The starting design is a nanobody modelled against a DUF721 domain-containing protein from Pseudomonadota, and it lies across a largely helical, alanine-rich surface. Every structure and every effect on binding described here comes from computation, not experiment.

Target: MAAPPKFPPTATVPRPLSIDQALHQSEPLARLGERLRDSAARLAAIVPVLPAGLVPHVRSGPVDETGWTLLAANPAVAAKLRQLVPTIDTTLQAKGWQATAIRVRIQPAGV

Starting nanobody: EVQLVESGGGLVQAGGSLRLSCVASGIISSLNIMAWYRQPPGNERDWVATIFGDRIHYADSVKGRFTVSRDNAKNTLYLQMNSLEPEDTATYYCWDLNRRIWGQGTLVTVSS

Predicted structure:
């Protein structure tokens, strides 16, 4: 073996070459995971501005480059959520998220 | 069937401390959004704190006095309440947002 550190001894990065290969092979999964965690984190951050009676009927939906979707259990919940969107948007920006479109869709509970 | 059971409530003097527990009959993971709410006598249910992963959010009225923690091995969420004030008197509820279930509540009474 020519030298002990055939990889750079960048021990601060415990995955020189193989990690780069893994990132390329798992990039779609890693990005999906990041989006899922981001969507849940947004919902967790806005729980305070939702009426307690509304909270059981709201779920986080997809987040992508065009915006974030909130899922409402029924049309009445959706209408309430749409009225809250400006407050939700302000809350998210105050907590460090960039301004983005917030869409409300209906997805019945248990589906 | 998943249930949440709160415990640890009771009567305490102002300035005192209590630790509430919320035990789930099913697995709680860091991917669950969990919350504590409270309902003061004669009032609506108010948000207290939310935990998702390592992110914890607190109501301004409890920030610095209450601490949320989680023990995934025991499927338990905790609320450590310090420097209690009479205004903290309420029934405290655990909420699992992902499963859409509430616990039965545990009463905390803070006397002067």

Numbering runs sequentially along each chain, not by an antibody scheme. The binder's I33 in CDR1 and T50, F52, R55 and H57 in CDR2 cover the target helix around A40, A41, L43, A44 and A45. Framework residues Y37 and W47 meet the target's A52, V47 and P48, while CDR3 reaches its L43, V55, P56 and R59. Each trial edits the incumbent, the best design so far, and is compared with it.

The predicted effect of I33R+R55S on binding is strongly unfavorable. I33 normally rests against the target's A40, L43 and A44, and R55 against A41, but the variant cannot be placed reliably. A long, charged residue plausibly fits that nonpolar patch badly, though either edit could be responsible.

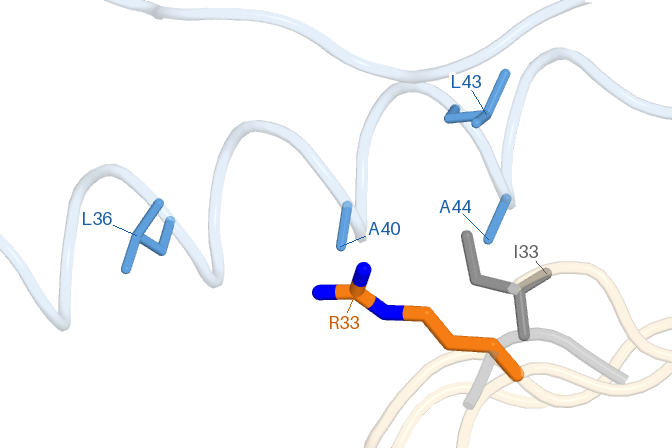
I33R, overlaid on the earlier pose, near target A40, L43 and A44, with the old side chain gray, the new one orange and target residues blue. These views use one predicted model apiece and draw its polar contacts as dashes; only those that persist from model to model count as bonds in the text.

In a word, the prediction for I33V+L97P is worse, and by a lot. Both I33 and CDR3's L97 touch the target's L43, and the variant has no dependable pose. Valine shortens one side chain and proline constrains the loop, so the pair may undermine that patch from both sides.

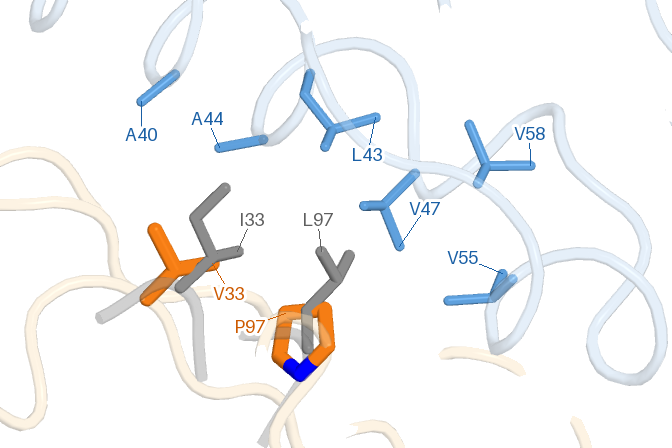
I33V+L97P, overlaid on the earlier pose, with target A40, L43, A44 and V55.

The I33S variant is predicted to bind less strongly. Serine keeps no steady hold where isoleucine met the target's A40, L43 and A44. Binder L97 picks up A44 and R100 leans on P56, but CDR2 loses contacts along the helix. I infer that position 33 needs nonpolar bulk to seat its neighbors.

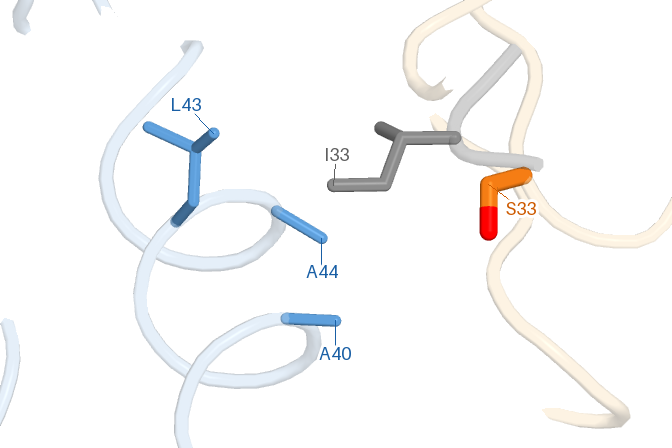
I33S beside target A40, L43 and A44.

Consider T50Y+R100D, which sharply lowers the computed affinity. T50 sits against the target's A44, and R100 lies along R59 while hydrogen-bonding to the backbone of P56. Aspartate might seem a better partner for R59, but no trustworthy pose emerges. Crowding by the tyrosine could mask any such benefit.

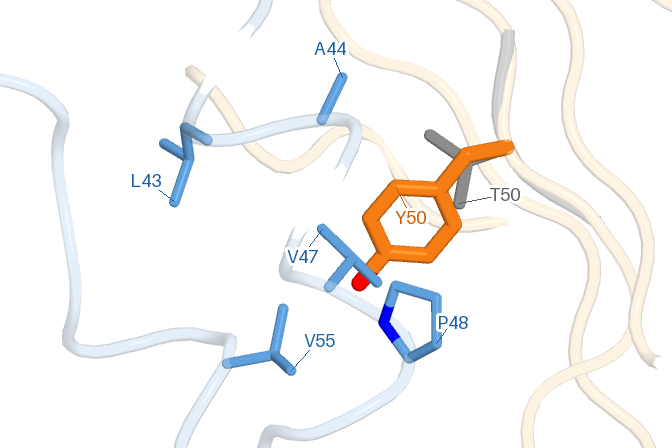
T50Y, overlaid on the earlier pose, among target L43, A44, V47 and P48.

The binder with I33T+L97A is expected to bind far less avidly than the incumbent. Its placement is uncertain. Both edits trim side chains that cover the target's L43, and threonine adds polarity, so lost hydrophobic burial is a reasonable guess.

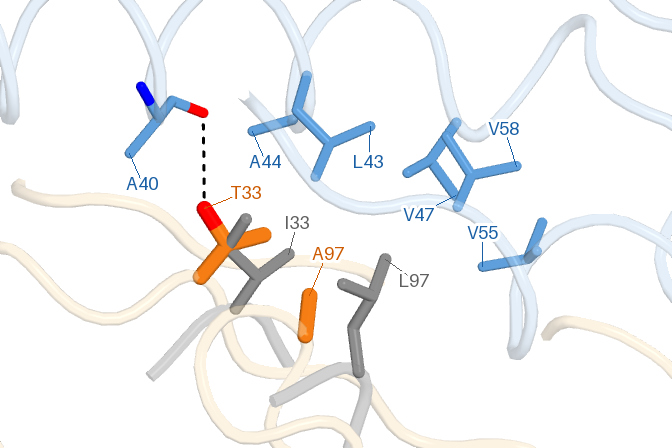
I33T+L97A with target A40, L43, A44 and V55.

In the model, R55I+W95E seems to strongly disfavor complex formation. Binder R55 normally touches the target's A41, and W95 spreads its ring over V55 and P56; the variant finds no convincing pose. A carboxylate is a poor substitute on that nonpolar surface, although this trial cannot separate the edits.

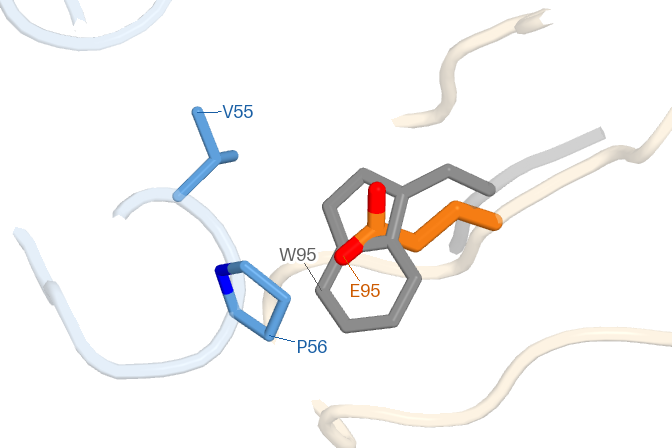
W95E beside target V55 and P56.

The predicted effect of R55S alone is unfavorable. Serine loses the contact with the target's A41, and binder H57 slips off A45, though W102 gains a contact with P56. Serine is probably too short. The penalty is milder than for I33R+R55S, suggesting that I33R does harm of its own.

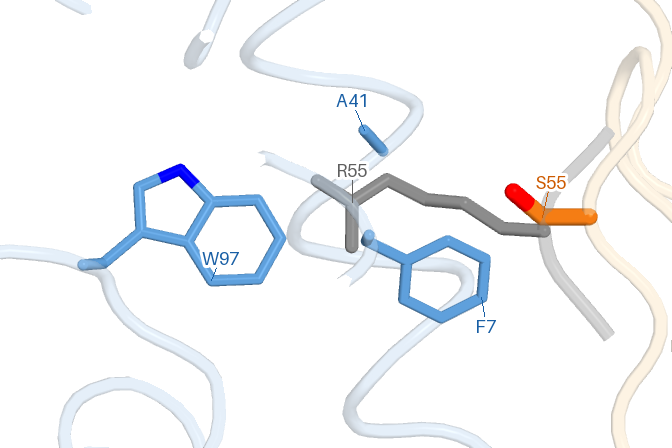
R55S with target A41 and W97.

For I33F, my summary of the prediction is much worse. The fit against the target's A40, L43 and A44 gives way to an unreliable pose. Since serine also loses here, I suspect the site wants a nonpolar group of limited size, and a rigid ring exceeds it.

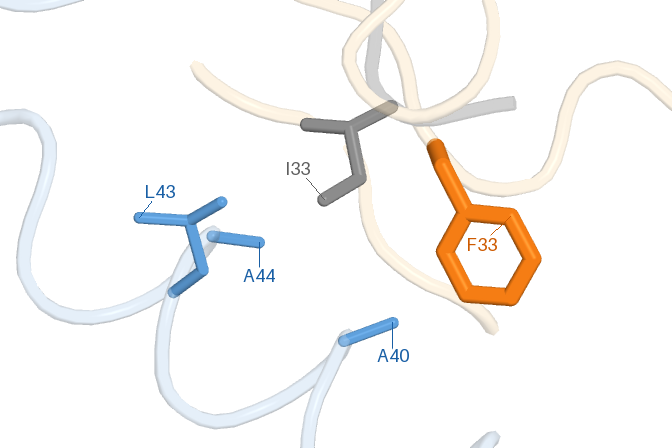
I33F against target A40, L43 and A44.

The N98I variant probably binds less strongly, the model suggests. N98, in CDR3, hydrogen-bonds to the target's R59 through backbone, and the variant's pose is uncertain. A side-chain swap need not break such a bond, so the contacts do not explain the loss.

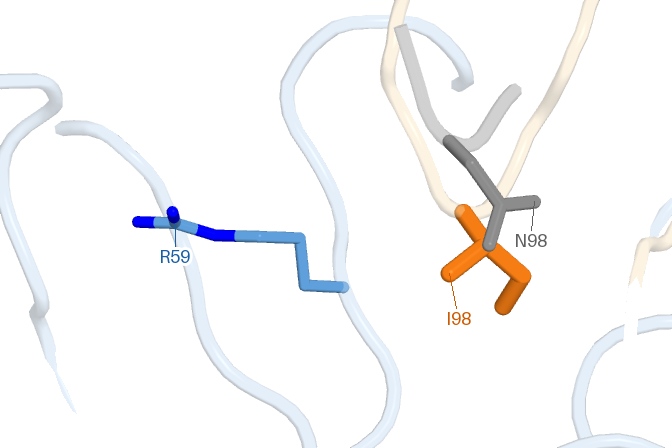
N98I near target R59.

Take I33M+F52Y, for which the modelled affinity falls. F52 lies over the target's R37, A40, A41 and A44, sharing part of the helix with I33. Both edits are fairly conservative, yet the pose becomes doubtful. This surface may have little room for a longer chain or an added hydroxyl.

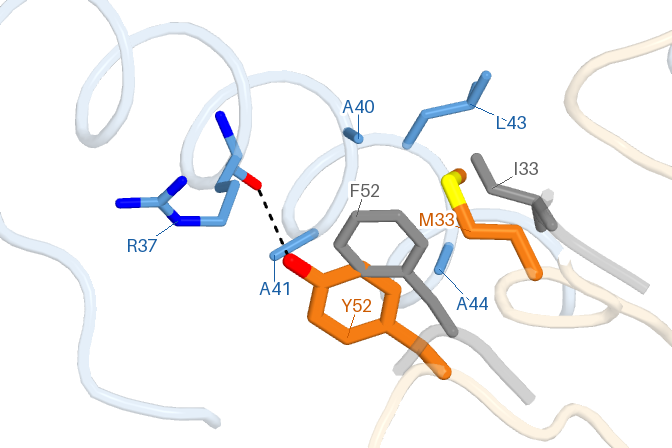
I33M+F52Y with target R37, A40, A41, L43 and A44.

With F52I+L97I, the binder is expected to hold the target much less avidly. No secure pose replaces the contacts of F52 with the target's alanines and of L97 with L43 and V55. Both positions stay hydrophobic, which suggests that shape matters: isoleucine branches near the backbone and offers no flat face.

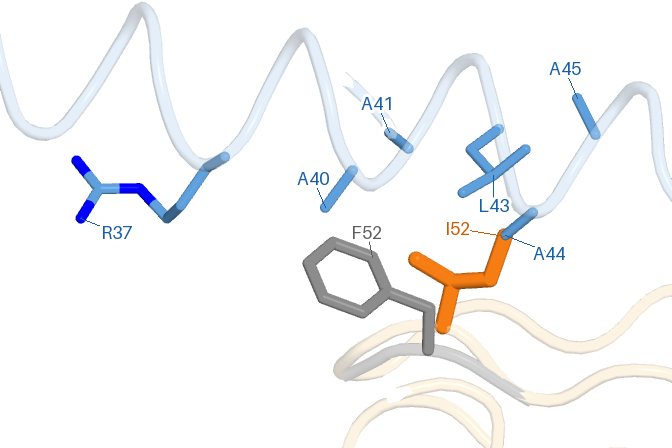
F52I, overlaid on the earlier pose, by target R37, A40, A41 and A44.

Computationally, F52V+R100K appears to weigh heavily against complex formation. The variant cannot be positioned with confidence. Valine removes the ring that covers the target's alanines, while lysine keeps the charge near R59 but may not reproduce the hydrogen bond to P56. Either could contribute.

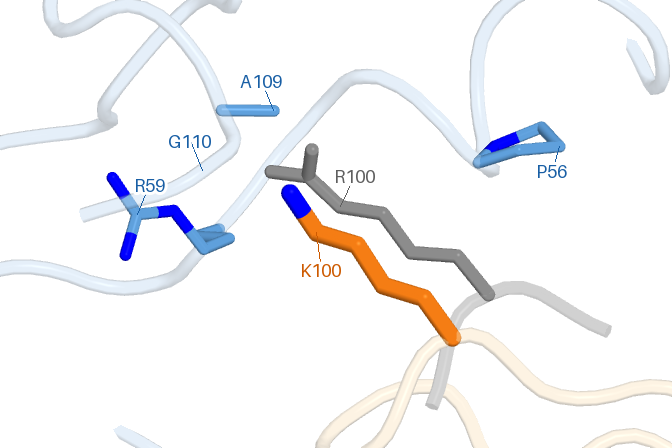
R100K near target P56 and R59.

The predicted effect of R55H is essentially null, and the incumbent stays. Histidine touches the target's A41 just as arginine does. Taken with R55S, this suggests that the position needs enough bulk to reach the helix more than it needs a positive charge.

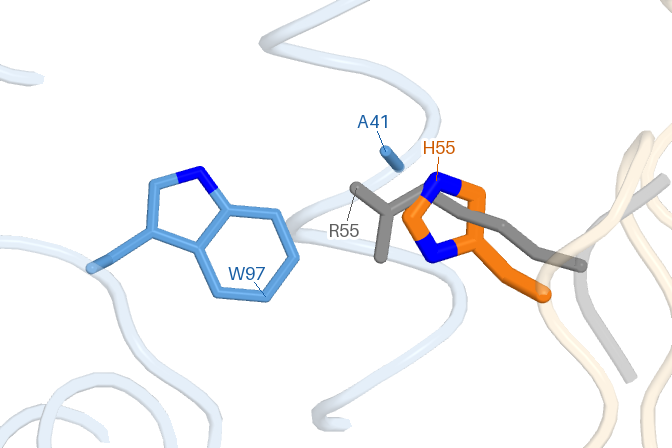
R55H with target A41 and W97.

In a word, H57Y is predicted to be better, and by a wide margin; it becomes the incumbent. In CDR2, histidine touches the target's A45 and K95 and hydrogen-bonds to the lysine. Tyrosine gives up that bond but keeps both contacts and extends to A44. Broader ring coverage of the alanines is apparently worth more than the polar interaction.

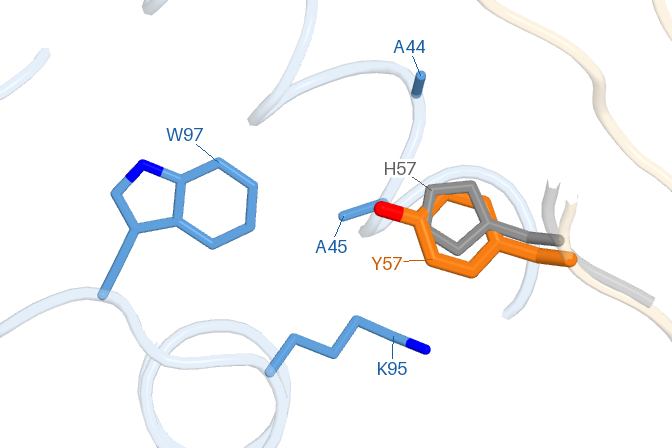
H57Y among target A44, A45, K95 and W97.

The G53E+L97F variant is predicted to bind more strongly, and both edits join H57Y in the incumbent. G53 in CDR2 has no steady contact, whereas glutamate forms a salt bridge with the target's R37. L97, touching only L43 in the H57Y design, becomes a phenylalanine spanning L43, V47 and V55. Binder W47 also regains V47, while N98 loses its backbone bond to R59. Charge pairing and fuller hydrophobic coverage are both plausible causes, and neither is isolated.

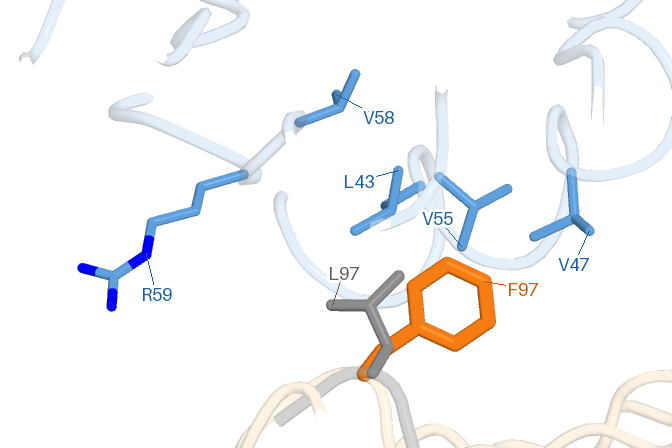
L97F among target L43, V47 and V55.

Consider W95Y+R100Y, which leaves the computed affinity about where it is and is not carried forward. Y95 covers the target's V55 and P56 as tryptophan does, and Y100 replaces a like-charge approach to R59 with a hydrogen bond. Binder R45 gains the target's A52, but F97 loses L43, so gains and losses may cancel.

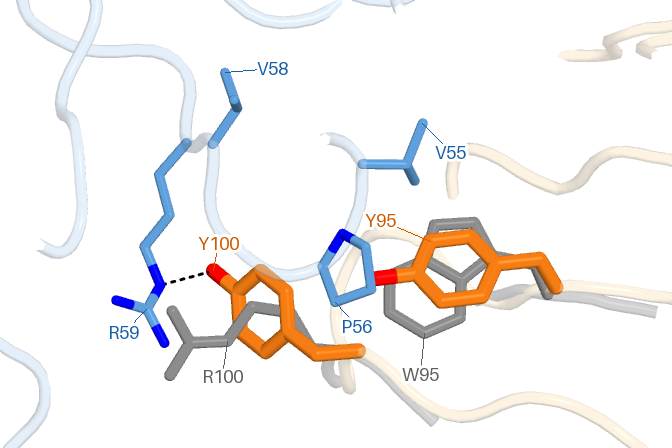
W95Y+R100Y with target V55, P56 and R59.

The best design overall is G53E+H57Y+L97F, with a confidently modelled interface and predicted binding far better than the start.

Final nanobody: EVQLVESGGGLVQAGGSLRLSCVASGIISSLNIMAWYRQPPGNERDWVATIFEDRIYYADSVKGRFTVSRDNAKNTLYLQMNSLEPEDTATYYCWDFNRRIWGQGTLVTVSS

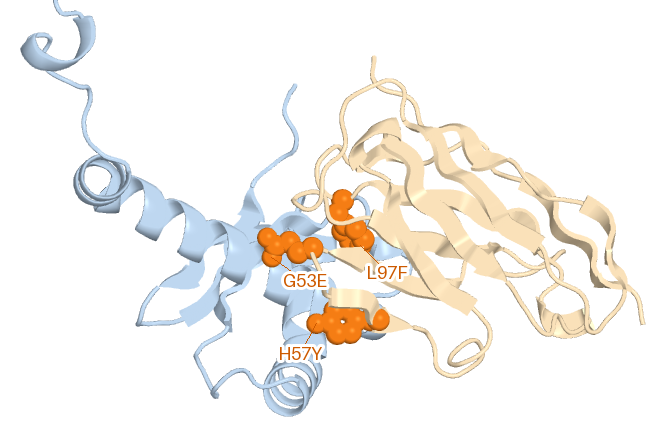
The whole final complex, target pale blue and binder pale orange, with the side chains changed by G53E+H57Y+L97F as orange spheres.

For this target, the predictions favor closely fitted nonpolar side chains over the alanine-rich helix and the neighboring L43, V47 and V55. On the binder, that means isoleucine at 33, tyrosine at 57, phenylalanine at 52 and 97, and an aromatic at 95, supported by T50 and framework Y37 and W47. Position 55 accepts arginine or histidine, and glutamate at 53 can pair with the target's R37, though its benefit is seen only alongside F97.

The predictions argue against serine or phenylalanine at 33, serine at 55 and isoleucine at 98. Shrinking 52 or 97, enlarging 50 and putting a charge at 95 also look risky, but that evidence comes only from paired edits.